The target was a NUDIX domain-containing protein from Gammaproteobacteria.

Target sequence: MNKACPLVIRKNNEQYEFLAFEHPLAGNQIVKGTIESGESLEAACERELFEESGLVGKVVSDLGCWDAKFEGQVWGFCEIELDSTPAERWEHSCLDDNGHTFRFYWQALDSQLDENWHPLFKGAIEYVKSAITNTGTRLVNSRVL

Starting binder sequence: MSEKERELREIYRRLVEIKELLWGLYNYLRDNFRDASPSIPTLVRKLAFKVWEAIDIVEDMIREEREKEREEEEEEEQ

In silico complex, binder last:
């Protein structure tokens, strides 16, 4: 496992949404970054979320990993609980390179992702949908007693 | 910074510029030619995605080069 994907998920009017971003010159993505040498998946997820979005949060669930079938990449996913509620939309600028500005927004989990999403991210979200459904199914089942 | 890392960072910058040009062209075609065939905007978007893949690979190469440099420095401190 060599890529970390922090997922911020919320429930809005009976629909699950996940935090996504767009760059006007790069399309739509989720936060993803390389796990550093000696770094845990959880630490990498918290670090990458902060670096790319400015949000501070803690891992509350490990959603497993996904073989991206691309350059030996295996993506690990963690659900994040934020320290505070973010705005419905905001921008975050990365200072290192060409002054990239990411426009964060909430994407419906059960929506069909359009052509502005790279196929790798589409595959990642399909994996996440399966992982969340399995978790929700277990919680619903334990309530039926 | 090693000469290899410097060269990789230059390649990275050039790929990012190419990707942004392609995505900008895609946006222009999509927004100004909505009634035209989608074949050309689709091709431009797919090209931008291939450049994004190359950028992702180069990022990993830069990280690997930085790790080699750190390991060499640790060995020299013996």

All structures and outcomes here were computed, and none was confirmed by experiment.

The first candidate was p.Lys19Asp/p.Glu20Ile/p.Phe49Tyr/p.Glu53Gln. On binder helix 1, Lys19 grazed target Leu25 and Ala26, while Glu20 met Leu25 and hydrogen-bonded to His100. On helix 2, Phe49 lay along target Asn116 to Pro119, and Glu53 engaged Phe70 and His118. Predicted binding went down sharply. No reliable pose emerged, so the loss could not be traced to one mutation.

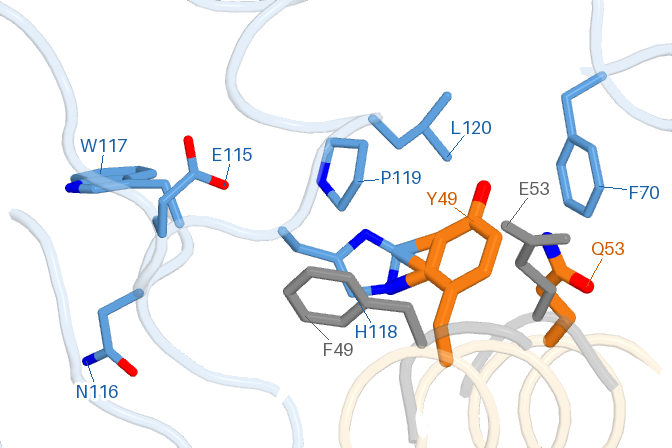
Binder p.Phe49Tyr/p.Glu53Gln near target Phe70 and His118, with old side chains gray, new ones orange and target residues blue. Only one of the repeated predictions is pictured each time, with dashes for its possible hydrogen bonds; the text goes by what most predictions agree on, which may be fewer bonds.

In p.Gly24Met/p.Tyr26His/p.Arg45Asn/p.Ile57Lys, the original Gly24 had skimmed target Leu25, Tyr26 and Arg45 had hydrogen-bonded to target Asn116 and the Glu115 backbone respectively, and Ile57 had rested against target Phe70 and Glu71. The affinity prediction was a steep decline from the parent. The binder could not be placed with confidence; lost hydrogen bonds or crowding by methionine were possible causes.

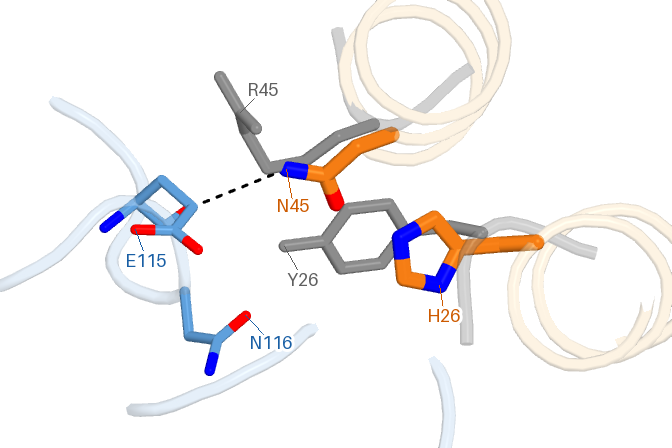
Binder p.Arg45Asn/p.Tyr26His beside target Glu115 and Asn116.

Next, p.Asp56Ala/p.Glu67Asp replaced Asp56, which formed a salt bridge with target Lys32 and a hydrogen bond with Gln73, and Glu67, which brushed target Ser37. With these mutations, expected affinity fell. Ala56 only grazed target Phe70 and Gln73, and Asp67 had no lasting contact. Losing the polar bonds at position 56 seemed the likelier cause.

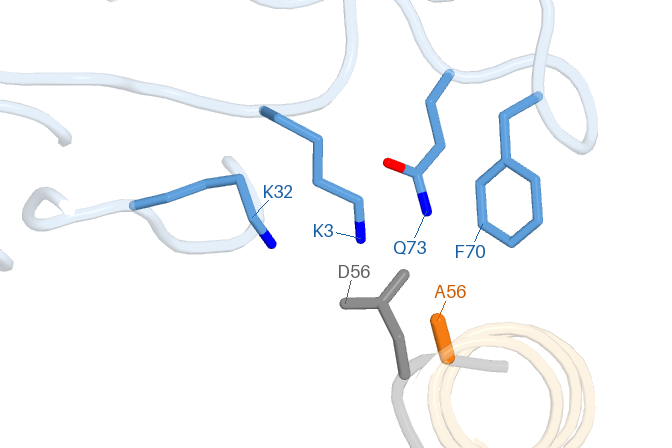
Binder p.Asp56Ala among target Lys32, Phe70 and Gln73.

Candidate p.Lys19Leu/p.Thr42Asp changed the lysine skirting target Leu25 and Ala26, and a threonine with no persistent contact. It was predicted to bind more strongly than the parent, and took its place. Leu19 settled against target Leu25, Asp42 stayed free, and binder Trp52 gained target Ala26 while losing Lys32. Pairing two leucines plausibly buried more nonpolar surface, though neither mutation was tested alone.

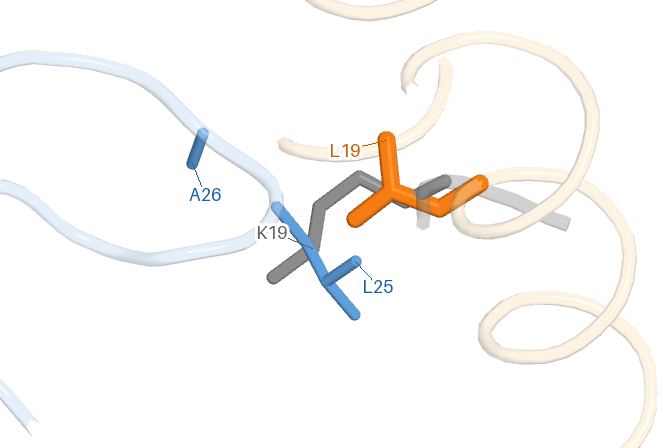
Binder p.Lys19Leu beside target Leu25 and Ala26.

The p.Val16Glu/p.Glu20Phe/p.Phe49Tyr/p.Arg63Ile candidate was built from this new parent. Val16 had skimmed target Leu25 and Asn98, Glu20 had met Leu25, Phe49 had lined the target's His118 loop, and Arg63 had touched target Thr34 and paired with Glu36. It was the weaker binder in the prediction. Glu16 hydrogen-bonded to target His100 and Tyr49 to the Glu115 backbone, while Phe20 kept Leu25 and Ile63 kept only Thr34. Binder Trp23 traded its packing across target Leu25 to Gly27 for a backbone hydrogen bond. The new bonds apparently did not repay the lost packing and salt bridge.

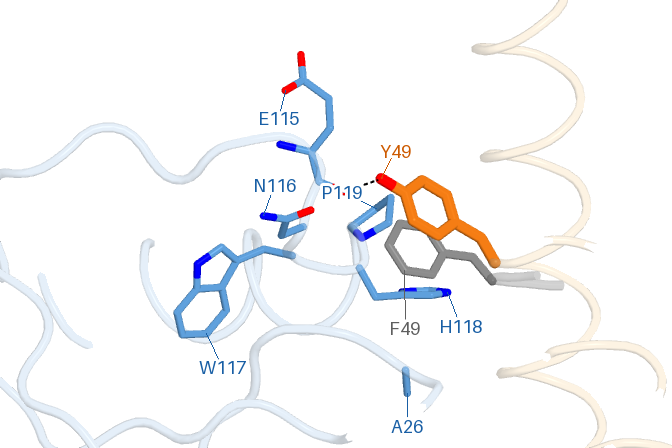
Binder p.Phe49Tyr against target Glu115 to Pro119.

Candidate p.Leu19Ile/p.Glu20Met/p.Trp23Ile/p.Phe49Leu altered the binder's cluster around target Leu25, including the tryptophan that also covered Ala26 and Gly27, along with the phenylalanine on the target's His118 loop. Modelled binding dropped a long way. There was no trustworthy pose, but smaller aliphatic side chains may have been poor substitutes for broad aromatic faces.

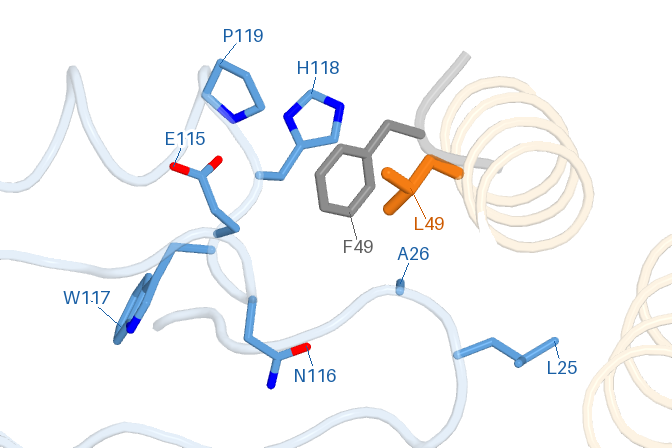
Binder p.Phe49Leu near target Asn116 to Pro119.

With p.Leu19Phe/p.Phe49Ile, the residues at stake were the leucine on target Leu25 and the ring against target Asn116 to Pro119. Computed affinity showed a large decline from the parent. The pose was again uncertain. A beta-branched isoleucine might have fitted the loop poorly, or the added bulk at position 19 might have interfered.

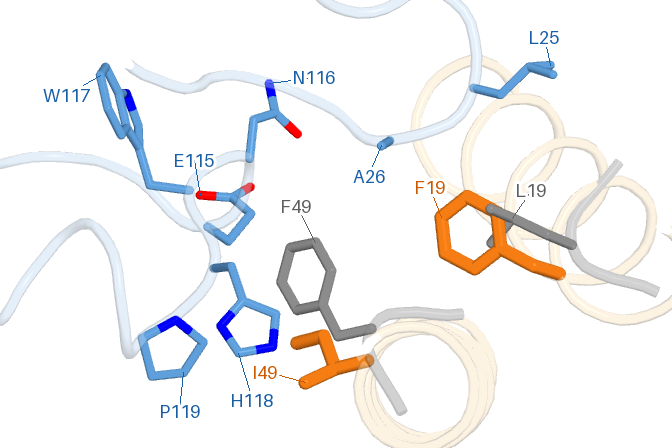
Binder p.Leu19Phe/p.Phe49Ile with target Leu25, Ala26 and His118.

Then came p.Glu20Arg/p.Asp56Gln/p.Arg63Phe/p.Lys68Arg. Glu20 had touched target Leu25, Asp56 had bonded to target Lys32 and Gln73, Arg63 had engaged target Thr34 and Glu36, and Lys68 had no regular partner. Carrying these mutations, the binder rose in predicted affinity and became the parent. Arg20 kept Leu25, Gln56 hydrogen-bonded to Lys32 and leaned on target Phe70, Phe63 covered Thr34 and Glu36, and Arg68 remained unengaged. Binder Asp60 switched its hydrogen bond from target Thr34 to Gln73. Added packing with polar bonding preserved may have outweighed the lost salt bridges, although no mutation could be credited individually.

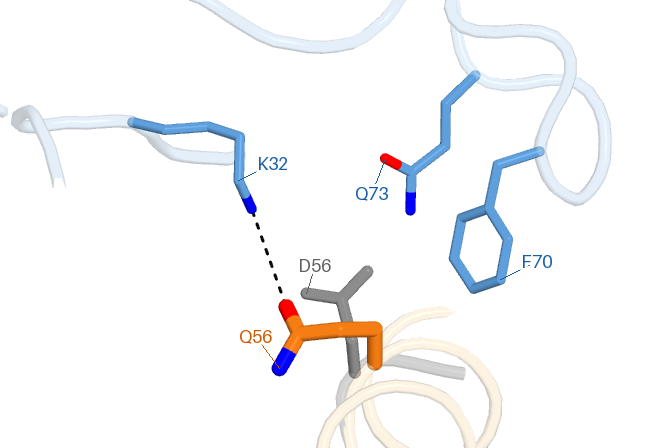
Binder p.Asp56Gln among target Lys32, Phe70 and Gln73.

In p.Leu19Val/p.Arg20Phe/p.Phe49Ala/p.Asp60Tyr, Leu19 and Arg20 had flanked target Leu25, Phe49 had covered the target's His118 loop, and Asp60 had bonded to target Lys3 and Gln73. This candidate was predicted to bind far more weakly than the parent. No dependable pose resulted. Removing the ring at 49 or the salt bridge at 60 could each have been costly.

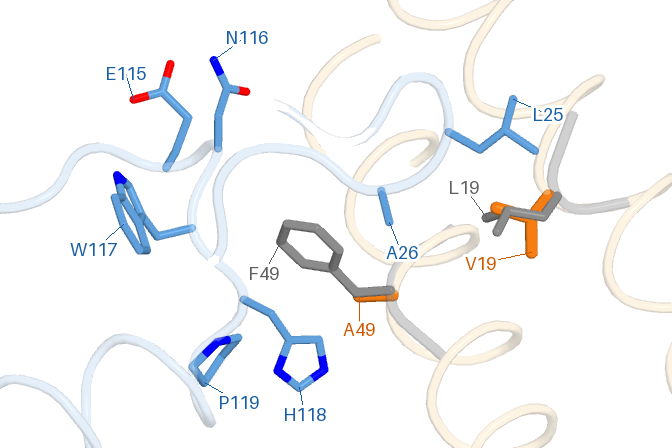
Binder p.Leu19Val/p.Phe49Ala laid onto the parent's pose, near target Leu25 and His118.

The p.Val16Thr/p.Glu53Asp candidate changed a valine at the fringe of target Leu25 and Asn98, and shortened the glutamate lying against target Phe70 and His118. It was modelled as neither clearly stronger nor weaker, so the parent stayed. Thr16 grazed Leu25, while Asp53 retained the Phe70 contact and the His118 hydrogen bond, which probably explained why the shorter acid sufficed.

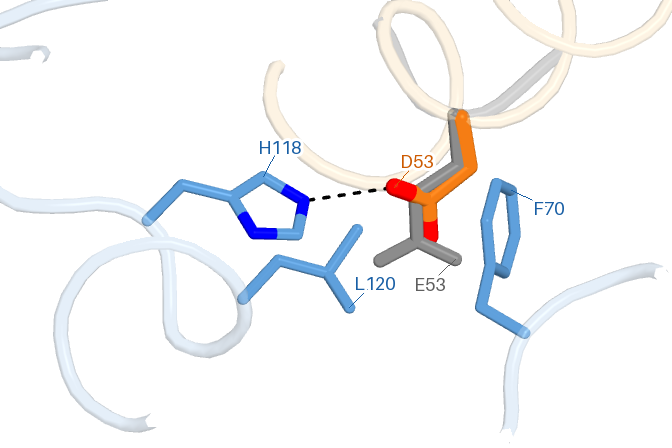
Binder p.Glu53Asp beside target Phe70 and His118.

Candidate p.Glu53Pro/p.Phe63Tyr replaced that same glutamate, hydrogen-bonded to target His118, and the ring over target Thr34 and Glu36. Predicted binding went far down. Pro53 kept only target Phe70, while Tyr63 added a hydrogen bond to the target's Ser37 backbone. Proline was the likelier culprit, since it lost His118 and, lacking an amide hydrogen, tends to distort helices.

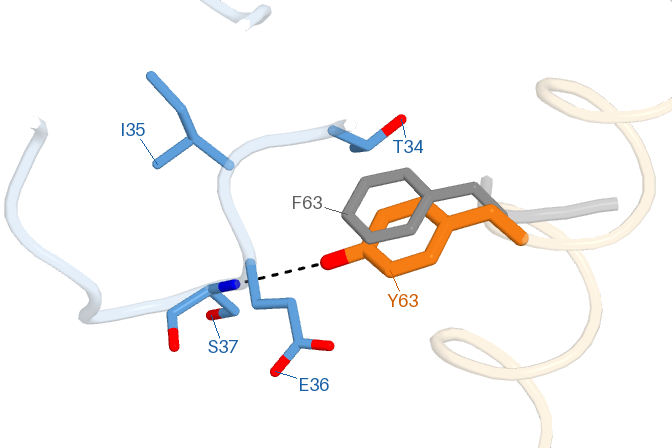
Binder p.Phe63Tyr along target Thr34 to Ser37.

With p.Tyr26Phe/p.Phe49Tyr/p.Glu53Gln/p.Asp60Asn, small chemical changes fell on the respective partners of target Asn116, the His118 loop, His118 itself and Lys3. The computed result was a steep decline in affinity from the parent. Phe26 disengaged, Gln53 lost its hydrogen bond, and Asn60 scarcely reached Lys3. Tyr49 again bonded to the target's Glu115 backbone while binder Trp23 lost its packing, a recurrence suggesting that the extra hydroxyl shifted how the binder sat.

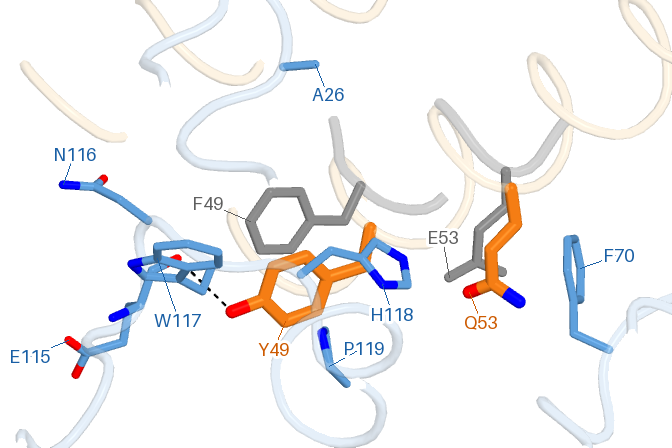
Binder p.Phe49Tyr/p.Glu53Gln near target Phe70, Glu115 and His118.

Candidate p.Leu19Tyr/p.Glu67Val exchanged the leucine on target Leu25 and the glutamate brushing target Ser37. With this pair, expected affinity fell heavily. Val67 remained marginal, but Tyr19 moved onto target Ala26 and hydrogen-bonded to its backbone, while binder Arg45 lost its bond to target Glu115. The larger ring may have disturbed the neighbouring contacts.

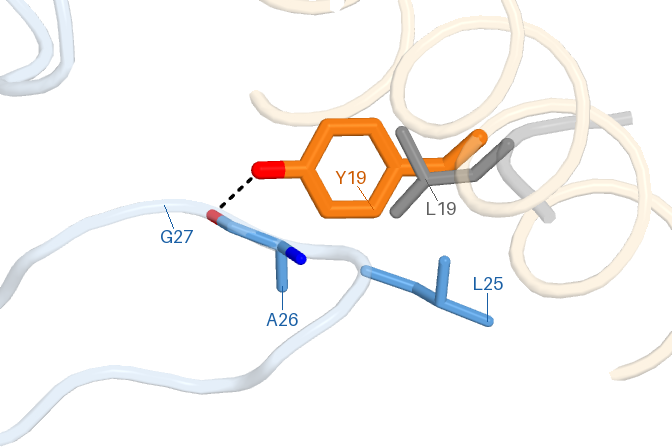
Binder p.Leu19Tyr beside target Leu25, Ala26 and Gly27.

In p.Val16Thr/p.Met61Ala, the valine had only skimmed target Leu25 and Asn98, and the methionine had no consistent contact. This candidate was predicted to bind about as strongly as the parent, which was retained. Thr16 still grazed Leu25 and Ala61 stayed clear, so both positions appeared peripheral.

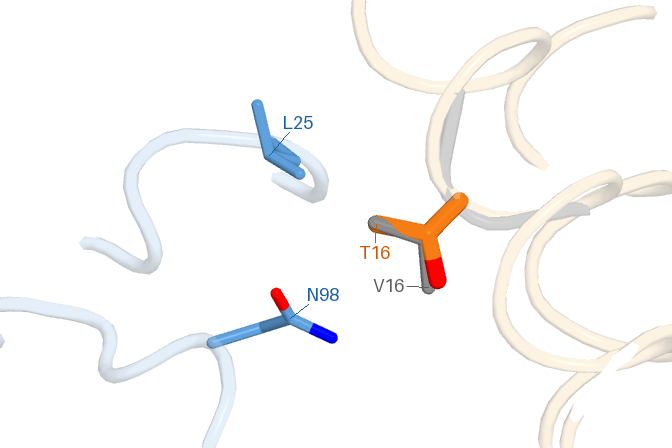
Binder p.Val16Thr near target Leu25 and Asn98.

The p.Val16Glu/p.Trp52Arg/p.Ile57Val/p.Phe63Tyr candidate changed the same fringe valine and a stretch of helix 2 contacts. Trp52 had nestled among target Ala26, His118, Leu120 and Phe121, Ile57 against Phe70 and Glu71, and Phe63 over Thr34 and Glu36. It was by far the weaker binder in the prediction. Glu16 bonded to target His100, but Arg52 kept only Ala26, Val57 only Glu71 and Tyr63 only Thr34. Putting a charge into the tryptophan's largely nonpolar site was probably the main cost.

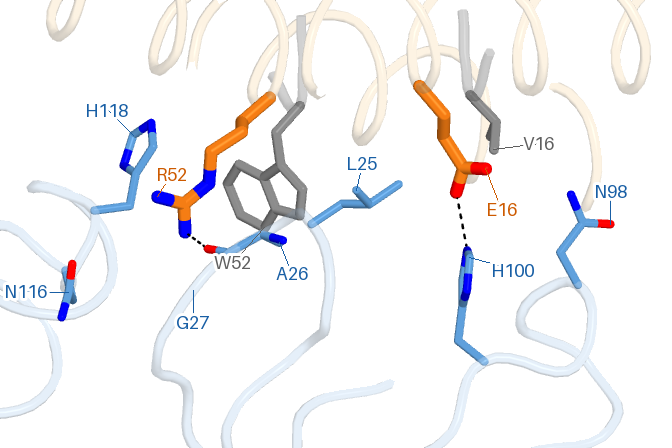
Binder p.Val16Glu/p.Trp52Arg with target Leu25, Ala26, His100 and His118.

Candidate p.Leu19Gly/p.Phe63Met removed the side chain on target Leu25 and replaced the ring over target Thr34 and Glu36. Predicted binding stayed roughly put, and the parent was kept. Gly19 hardly reached Leu25 and Met63 held only Thr34, but binder Val16, Trp23 and Phe49 gained packing against target Leu25, Pro24 and Ala26 respectively. These neighbours may have compensated, making Leu19 dispensable here.

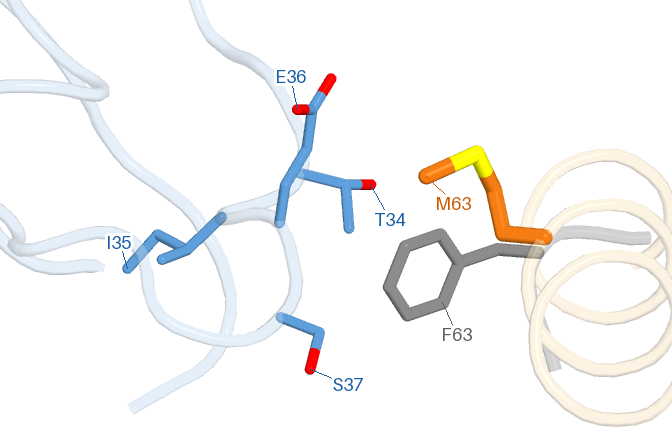
Binder p.Phe63Met along target Thr34 to Ser37.

In p.Leu19Tyr/p.Arg30Thr/p.Arg45Lys/p.Phe63Ile, Leu19 had met target Leu25, Arg30 had brushed target Asn116, Arg45 had bonded to the target's Glu115 backbone, and Phe63 had covered target Thr34 and Glu36. The affinity prediction was a large decline from the parent. Tyr19 again bonded to target Ala26, Lys45 added a salt bridge with Glu115, Thr30 disengaged and Ile63 kept Thr34. Binder Tyr26 and Phe49 both lost Asn116. Phe49 had also lost it with the earlier Tyr19, casting suspicion on that mutation.

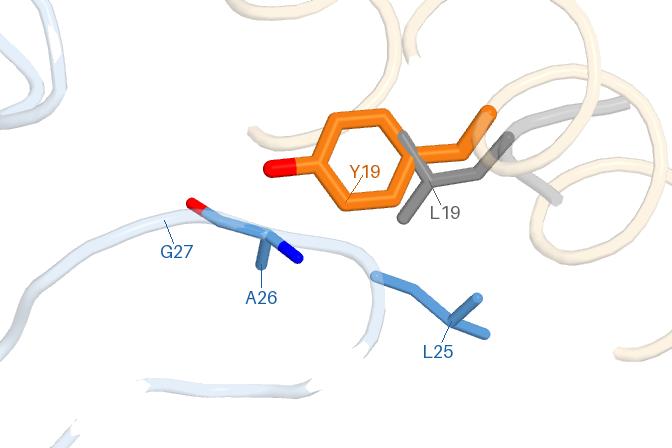
Binder p.Leu19Tyr against target Leu25 to Gly27.

The best design overall combined p.Lys19Leu/p.Thr42Asp with p.Glu20Arg/p.Asp56Gln/p.Arg63Phe/p.Lys68Arg. It had a confidently modelled interface and was predicted to bind far better than the start.

Final binder sequence: MSEKERELREIYRRLVEILRLLWGLYNYLRDNFRDASPSIPDLVRKLAFKVWEAIQIVEDMIFEEREREREEEEEEEQ

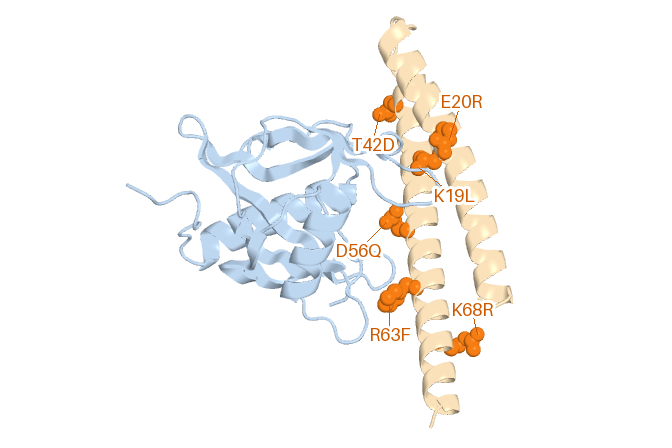
The final complex, with the target pale blue, the binder pale orange and side chains differing from the start as orange spheres.

Taken together, the predictions favored an aromatic core on the binder: Trp23 across target Leu25 to Gly27, Phe49 along Asn116 to Pro119, and Trp52 against Ala26, His118, Leu120 and Phe121. Around it, they favored hydrogen bonds from binder Tyr26 and Arg45 to target Asn116 and Glu115, an acid of either length at 53 for target His118, Asp60 for target Lys3 and Gln73, and Ile57 against target Phe70. The gains came with Leu19 and Arg20 beside target Leu25, Gln56 between Lys32 and Phe70, and Phe63 over Thr34 and Glu36, although positions 19 and 63 tolerated glycine and methionine together.

The predictions disfavored every candidate that replaced a core aromatic, even with Tyr49, as well as those with a ring at 19, proline at 53 or alanine at 56. Because mutations always came in groups, these assignments remained inferences, but new hydrogen bonds repeatedly failed to rescue predicted binding when the core aromatics lost their packing.